Substitutions in an antibody Fv against a bacterial nucleotidyl transferase domain protein

The target was a bacterial polymerase nucleotidyl transferase domain-containing protein.

Target sequence: MAKARQEIKRIIKRYAIELEKLGIITKKIMIYGSYAKGHPREGSDIDLLVISEDFKGRNLRERLEILGLAAGRVFEPIEARGYTEEEIIDKERGSFLDEIVTNGIAVSL

Starting Fv, with VH and VL each numbered sequentially: VH: QVQLVQSGAEVKKPGASVKVSCKAFGYDITDSSIHWVRQAPGQGLEWVGWIFHGPGETRYAQKFQGRVTMTRDTSISTAYMELSRLRSDDTAVYYCARMVIRGGPRFDSWGQGTMVTVSS VL: DIQMTQSPSSVSASVGDRVTIACQASQYIIFYVNWYQQRPGKAPQLLIYAASNLHSGVPSRFSGSGSGTDFTLTINSLQPEDFATYYCQQNVSLPYTFGGGTKLEIK

Computed backbone of the complex, before any changes:
Amino acid sequence: MAKARQEIKRIIKRYAIELEKLGIITKKIMIYGSYAKGHPREGSDIDLLVISEDFKGRNLRERLEILGLAAGRVFEPIEARGYTEEEIIDKERGSFLDEIVTNGIAVSL
Amino acid sequence: QVQLVQSGAEVKKPGASVKVSCKAFGYDITDSSIHWVRQAPGQGLEWVGWIFHGPGETRYAQKFQGRVTMTRDTSISTAYMELSRLRSDDTAVYYCARMVIRGGPRFDSWGQGTMVTVSS
Amino acid sequence: DIQMTQSPSSVSASVGDRVTIACQASQYIIFYVNWYQQRPGKAPQLLIYAASNLHSGVPSRFSGSGSGTDFTLTINSLQPEDFATYYCQQNVSLPYTFGGGTKLEIK
Repeated sequence: MAKARQEIKRIIKRYAIELEKLGIITKKIMIYGSYAKGHPREGSDIDLLVISEDFKGRNLRERLEILGLAAGRVFEPIEARGYTEEEIIDKERGSFLDEIVTNGIAVSL
Repeated sequence: QVQLVQSGAEVKKPGASVKVSCKAFGYDITDSSIHWVRQAPGQGLEWVGWIFHGPGETRYAQKFQGRVTMTRDTSISTAYMELSRLRSDDTAVYYCARMVIRGGPRFDSWGQGTMVTVSS
Repeated sequence: DIQMTQSPSSVSASVGDRVTIACQASQYIIFYVNWYQQRPGKAPQLLIYAASNLHSGVPSRFSGSGSGTDFTLTINSLQPEDFATYYCQQNVSLPYTFGGGTKLEIK
């Protein structure tokens, strides 16, 4: 069975805590992918967009390493990408980010 | 201006307990974790444990588990470390330190240290 | 636990010299290393965090570098106030651990 919405929210709260321990205070987390579209299957990744000022000055590799370390600590199939709010607002935003911003689900933390 | 002010030096006998205080000034103690680090005479630094901000969760280094308790009183902005069943090798300076996390976790403020001497 | 191996354990140098202190982690720690300075009888003070970020108020003659497992602290043009003991520290995994220290002495 795919995870229920309440369980996903609990997992994301735990993830935010692990990110905080690594120096990333999350401003906003959005769900995208199958859980946001309503078609999750057992084993589906939890696709997250993490927005934090603390990614400023971190290159893509560093961001993915931090996000992955936190995901491992939660022990859930989290696939996360990290951006600053400035990067989300910037007009260089591609179709991938436009899709998440338009169709993703914000999580209250 | 952030400042951590610790209680004064203590001389204890083996088997006793000590409680060191760490009063915080210039910030809300619930916004940052307080860590405790000790330094035996002529030795390096050793992490003892922490009290996490917000809910007050604690974690201790394994060698202190069962002998150390870390608490705080947010109404007077004070953290405490209590170490029981003292031994002579607990003789050290005990520091409290604030951990800030934004931009990378780090001990940006330290107390002046509290010398605890355990002698028979 | 993550061990932090610091070298050298001591170094003698003159004012104006360039000194490099090394720190090696027993596991991959990305960039989660801090450097602290401790003068005799004083609490440690933060110099560098996240491997290379200079803490506010620290002179620019201090710099940090490295990633993964190998990290360095460099002091360019030593000043009299720099004669102290230096510690690296990992803060990726509990328990947080420190290097053994490097005592920097005046020649």

All structures and effects on binding described here were computed, and are best read as plausible estimates rather than measurements.

1. Substitution of VL Tyr28 to Lys made predicted binding far weaker than in the starting design. In CDR-L1, the tyrosine had lain against Glu65, on a target helix, and formed a hydrogen bond with it. Lysine might seem a natural partner for glutamate, but the variant could not be placed reliably on the target. A flexible, charged chain was presumably a poor replacement for a ring offering both a flat surface and a hydroxyl group. Tyr28 was retained.

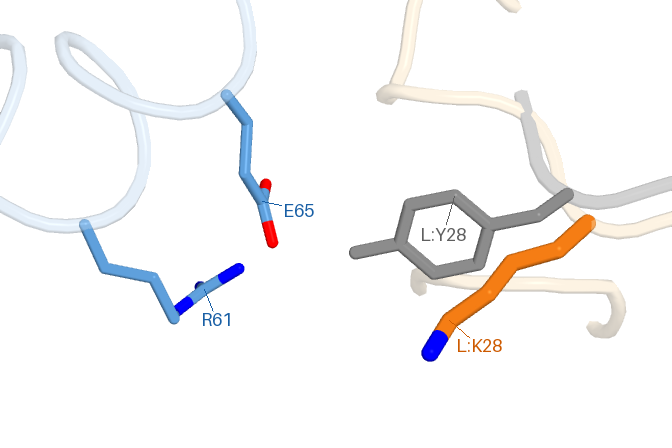
VL Tyr28 to Lys, overlaid on the earlier pose, with the old side chain in gray, the new one in orange and target Arg61 and Glu65 in blue. Here and below, any dashes link polar atoms that lie close in one sampled model; the text follows the consensus of the predictions, so the two can differ.

2. With VL Phe31 to Thr, predicted binding was essentially unchanged. This CDR-L1 phenylalanine had rested against target Arg58, Glu62 and Ile66, whereas threonine made a hydrogen bond to Glu62. The new polar contact may have compensated for the lost packing. The substitution was not carried forward.

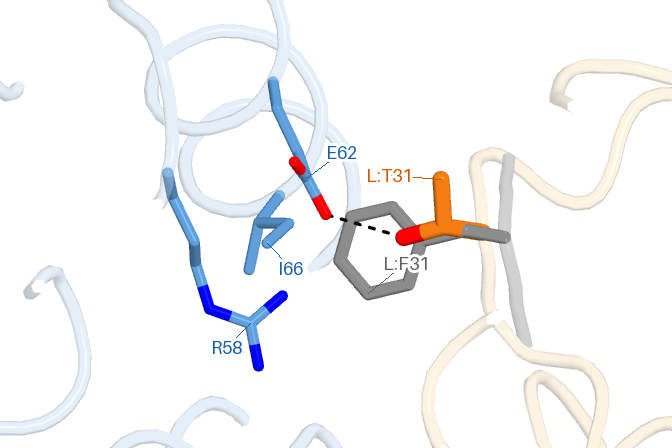
VL Phe31 to Thr, with target Arg58, Glu62 and Ile66.

3. The design carrying VL Tyr32 to Pro was predicted to bind far worse. Tyr32, also in CDR-L1, had formed a hydrogen bond to the backbone of target Leu22 and packed against Leu22 and Ile66. No dependable model of the variant complex emerged. Proline cannot donate a hydrogen bond, has little reach and constrains the backbone, and any of these properties could have contributed. The tyrosine was kept.

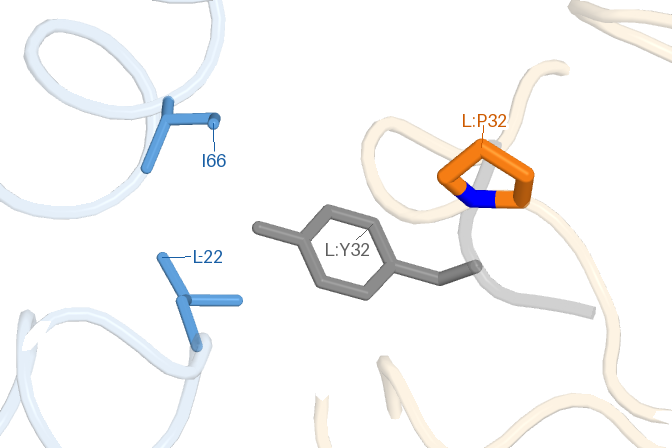
VL Tyr32 to Pro, superimposed on the earlier pose beside target Leu22 and Ile66.

4. Combining VH Trp50 to Glu with VH Arg102 to Leu greatly weakened predicted binding. Trp50 in CDR-H2 had only grazed target Lys21, while Arg102 in CDR-H3 had packed against target Ile25 and Asp54 and formed salt bridges with Glu53 and Asp54. The variant's position on the target was uncertain. Losing the arginine seemed the likelier cause, although this design alone could not separate the two substitutions. Neither was adopted.

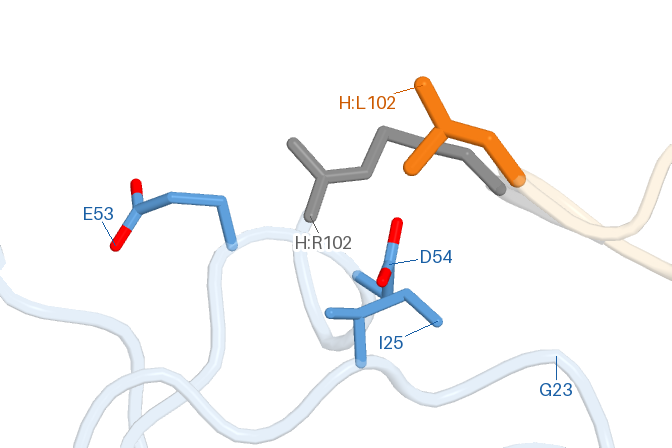
VH Arg102 to Leu, with target Gly23, Ile25, Glu53 and Asp54.

5. VL Tyr32 to His left predicted binding about the same. Histidine reproduced the hydrogen bond to the backbone of target Leu22 and the packing against Leu22 and Ile66, and VH Ile101 gained a contact with target Gly23. Taken with the proline result, this suggested that the site suited a flat ring able to donate a hydrogen bond. The starting Fv remained the best design so far.

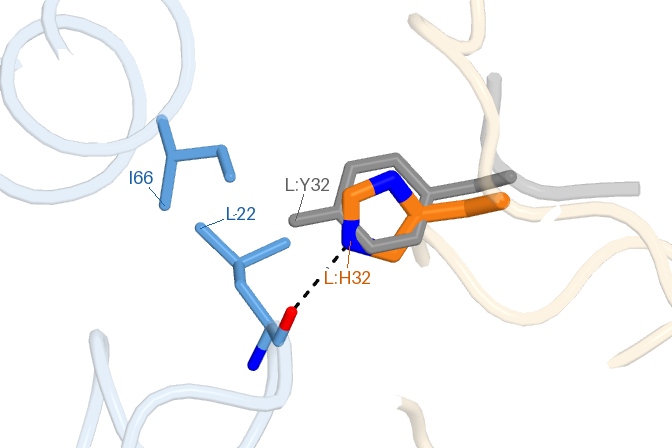
VL Tyr32 to His, with target Leu22 and Ile66.

6. When VH Arg102 to Leu was made alone, predicted binding was far weaker, and the substitution was discarded. The complex could not be modelled with confidence, so this change was sufficient for a loss like that in design 4, leaving the effect of VH Glu50 unknown. Leucine could in principle pack against target Ile25, but it lacks the length and positive charge that probably suited arginine to the acidic Glu53 and Asp54.

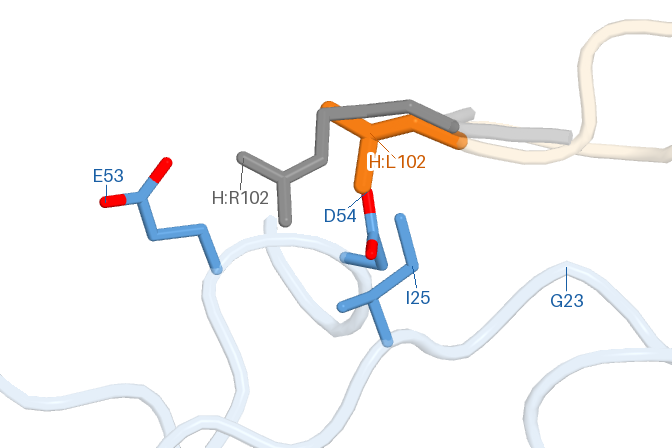
VH Arg102 to Leu, overlaid on the earlier pose with target Gly23, Ile25, Glu53 and Asp54.

7. The design with VL Val92 to Ile was predicted to bind better. This CDR-L3 position kept its backbone hydrogen bond to target Arg73, and the longer side chain now reached target Leu69. The added carbon probably buried more of the helix's hydrophobic surface while preserving the branched shape of valine. This became the best design so far, and Ile92 was carried forward.

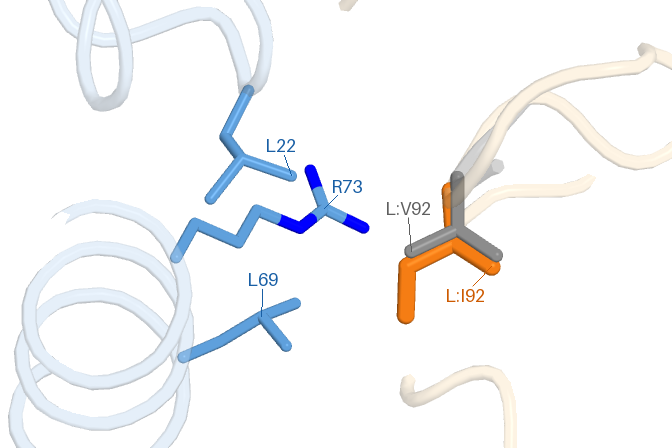
VL Val92 to Ile, with target Leu22, Leu69 and Arg73.

8. VL Phe31 to His weakened predicted binding relative to design 7. Histidine still lay against target Arg58 but lost the contacts that phenylalanine had made with Glu62 and Ile66. Threonine in design 2 had also given up Ile66, yet had engaged Glu62 through a hydrogen bond. Contact with Glu62 may therefore have mattered more than the presence of a ring. Phe31 stayed in place.

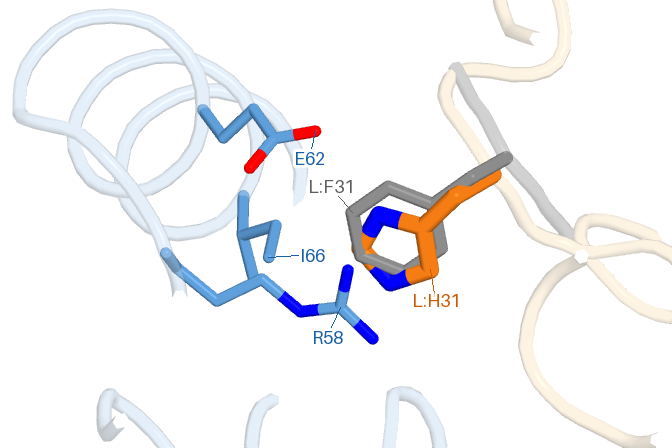
VL Phe31 to His, with target Arg58, Glu62 and Ile66.

9. Together, VH Arg102 to Thr and VH Gly104 to Leu gave much weaker predicted binding. In the best design so far, Arg102 packed against target Ile25 and Asp54, though without its earlier salt bridges, and Gly104 lightly brushed target Gly23. The variant had no reliable binding arrangement. Threonine may have been too short, or leucine may have crowded CDR-H3 or restricted its shape, but the effects could not be separated. Both substitutions were dropped.

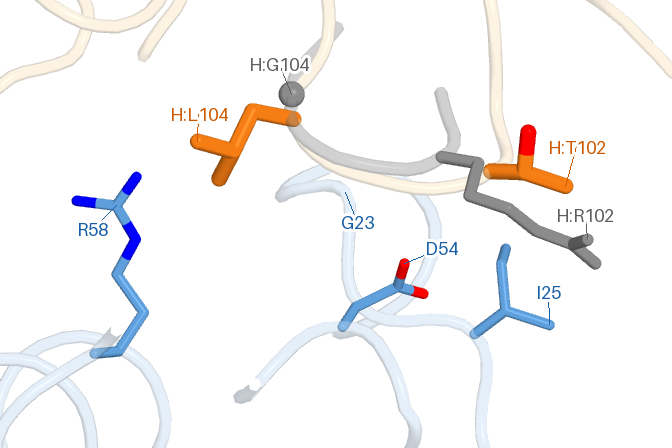
VH Arg102 to Thr and VH Gly104 to Leu, with target Gly23, Ile25, Asp54 and Arg58.

10. A design pairing VL Tyr32 to Phe with VL Ile92 to Val was predicted to bind far worse and was set aside. Phenylalanine preserved the packing against target Leu22 and Ile66 but, lacking a hydroxyl group, lost the hydrogen bond to the Leu22 backbone. Valine kept the backbone bond to target Arg73 but no longer reached Leu69. Reversing design 7 probably explained part of the decline. A further cost from the missing hydrogen bond would fit the tolerance of histidine at VL position 32, although the share of each substitution remained uncertain.

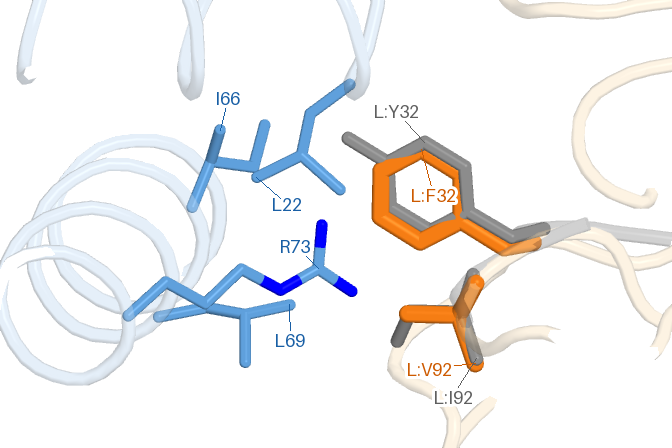
VL Tyr32 to Phe and VL Ile92 to Val, with target Leu22, Ile66, Leu69 and Arg73.

11. After substitution of VH Arg102 to Phe, predicted binding was far weaker. Arginine had lain against target Ile25 and Asp54, and the new model was too uncertain to show what phenylalanine touched. As with leucine, hydrophobic bulk appeared unable to replace a long side chain with a charged tip beside an aspartate. Arg102 was retained.

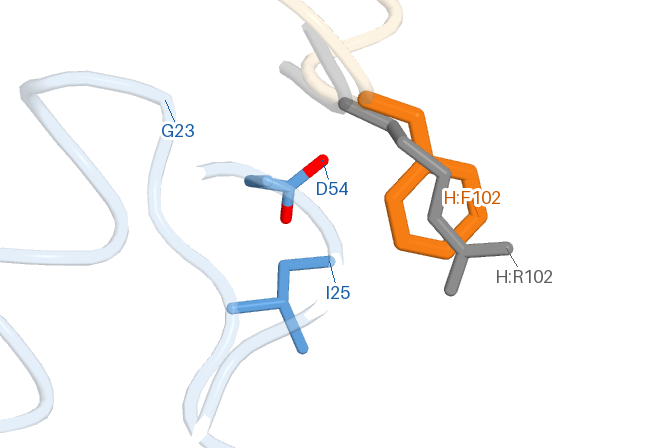
VH Arg102 to Phe, with target Gly23, Ile25 and Asp54.

12. VH Pro55 to Ile made no appreciable difference to predicted binding. Neither residue at this CDR-H2 position touched the target consistently, which probably explained the indifference. Design 7 remained the best design so far.

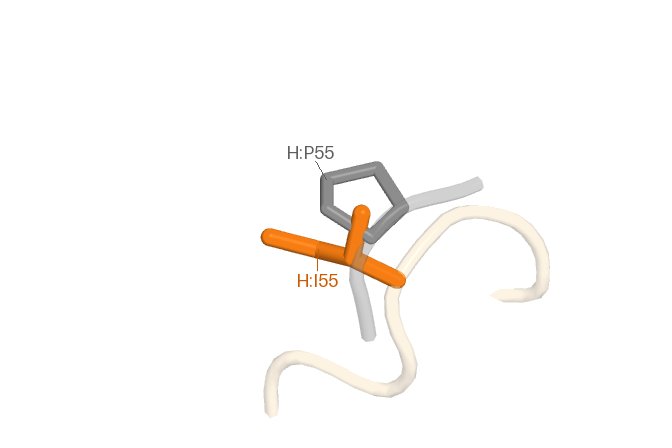
VH Pro55 to Ile, with no target residue near enough to be drawn.

13. With VH Gly54 to Lys and VL Ser52 to Lys, predicted binding was stronger. Neither original residue had made a persistent contact with the target. VH Lys54, in CDR-H2, now formed a salt bridge with target Glu20, whereas VL Lys52, in CDR-L2, found no lasting partner. The salt bridge was the more plausible source of the gain, but neither substitution was examined alone. Both were carried forward.

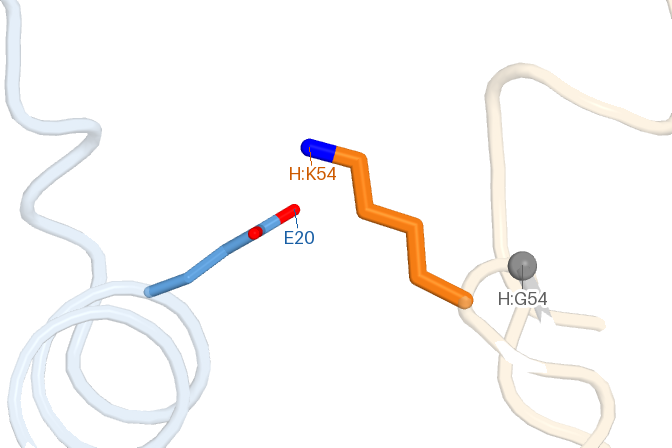
VH Gly54 to Lys, with target Glu20.

14. Adding VH Ile101 to Leu gave a design predicted to bind better than design 13. In CDR-H3, isoleucine had contacted target Glu20, Gly23 and Ile25, while leucine lay against Glu20 and Lys21. Nearby, VH Gly103 gained a hydrogen bond between its backbone and that of target Gly23, and VH Pro105 lost its packing against target Leu22 and Gly23. Moving the side-chain branch away from the backbone may have let the loop settle differently, with gains outweighing losses. Leu101 was adopted.

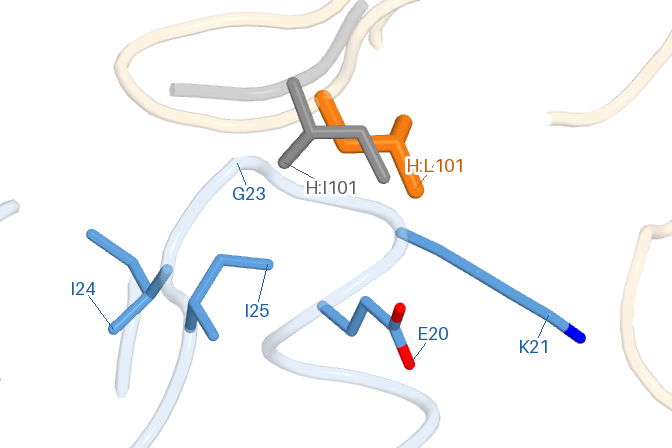
VH Ile101 to Leu, with target Glu20, Lys21, Gly23, Ile24 and Ile25.

15. VH Gly103 to Glu weakened predicted binding and was not kept. The glycine backbone had formed hydrogen bonds with target Gly23, Asp54 and Arg58, and only the bond to Asp54 survived. A side chain here probably hindered the close approach of CDR-H3, and its negative charge may also have been unfavorable near Asp54.

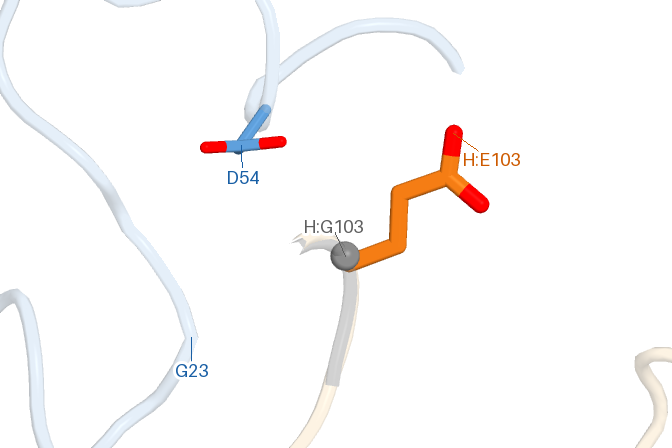
VH Gly103 to Glu, with target Gly23 and Asp54.

Design 14 was the best overall and was predicted to bind far better than the starting Fv. It carried VH Gly54 to Lys, VH Ile101 to Leu, VL Ser52 to Lys and VL Val92 to Ile, and its interface was modelled with confidence.

Final sequence: VH: QVQLVQSGAEVKKPGASVKVSCKAFGYDITDSSIHWVRQAPGQGLEWVGWIFHKPGETRYAQKFQGRVTMTRDTSISTAYMELSRLRSDDTAVYYCARMVLRGGPRFDSWGQGTMVTVSS VL: DIQMTQSPSSVSASVGDRVTIACQASQYIIFYVNWYQQRPGKAPQLLIYAAKNLHSGVPSRFSGSGSGTDFTLTINSLQPEDFATYYCQQNISLPYTFGGGTKLEIK

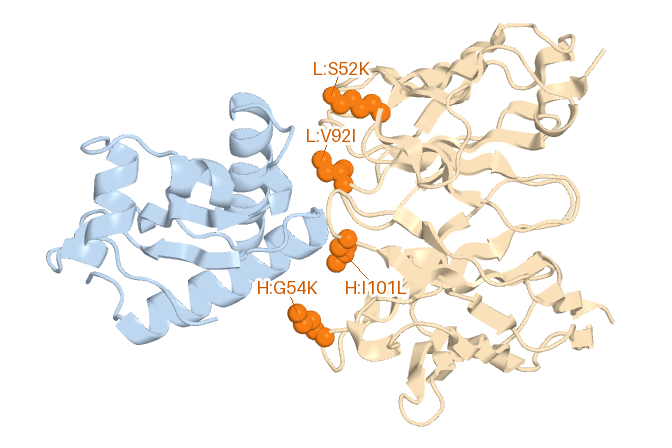
The whole final complex, with the target in pale blue, the Fv in pale orange and side chains that differ from the start as orange spheres.

In VH, the predictions favored complementary charges and a closely fitting CDR-H3. Target Glu20 took a hydrogen bond from VH His53 and a salt bridge from VH Lys54. Target Lys21 paired with VH Glu57 and lay against VH Trp50 and Phe52, while VH Leu101 packed against both of these target residues. VH position 102 favored arginine, which in the final model contacted target Ile25 and formed a salt bridge with Asp54. VH position 103 favored glycine, whose backbone bonded to target Gly23, Asp54 and Arg58.

In VL, the predictions favored packing combined with hydrogen bonds along the target's helical surface. This meant tyrosine at position 28, which with VL Ile30 covered target Glu65, and phenylalanine or threonine at position 31 to engage target Glu62. Position 32 suited tyrosine or histidine, bonded to the backbone of target Leu22, and position 92 suited isoleucine, long enough to reach target Leu69. The predictions argued against replacing VH Arg102 with a hydrophobic residue, putting glutamate at VH position 103, placing lysine at VL position 28 or histidine at VL position 31, and probably removing the hydrogen-bond donor at VL position 32.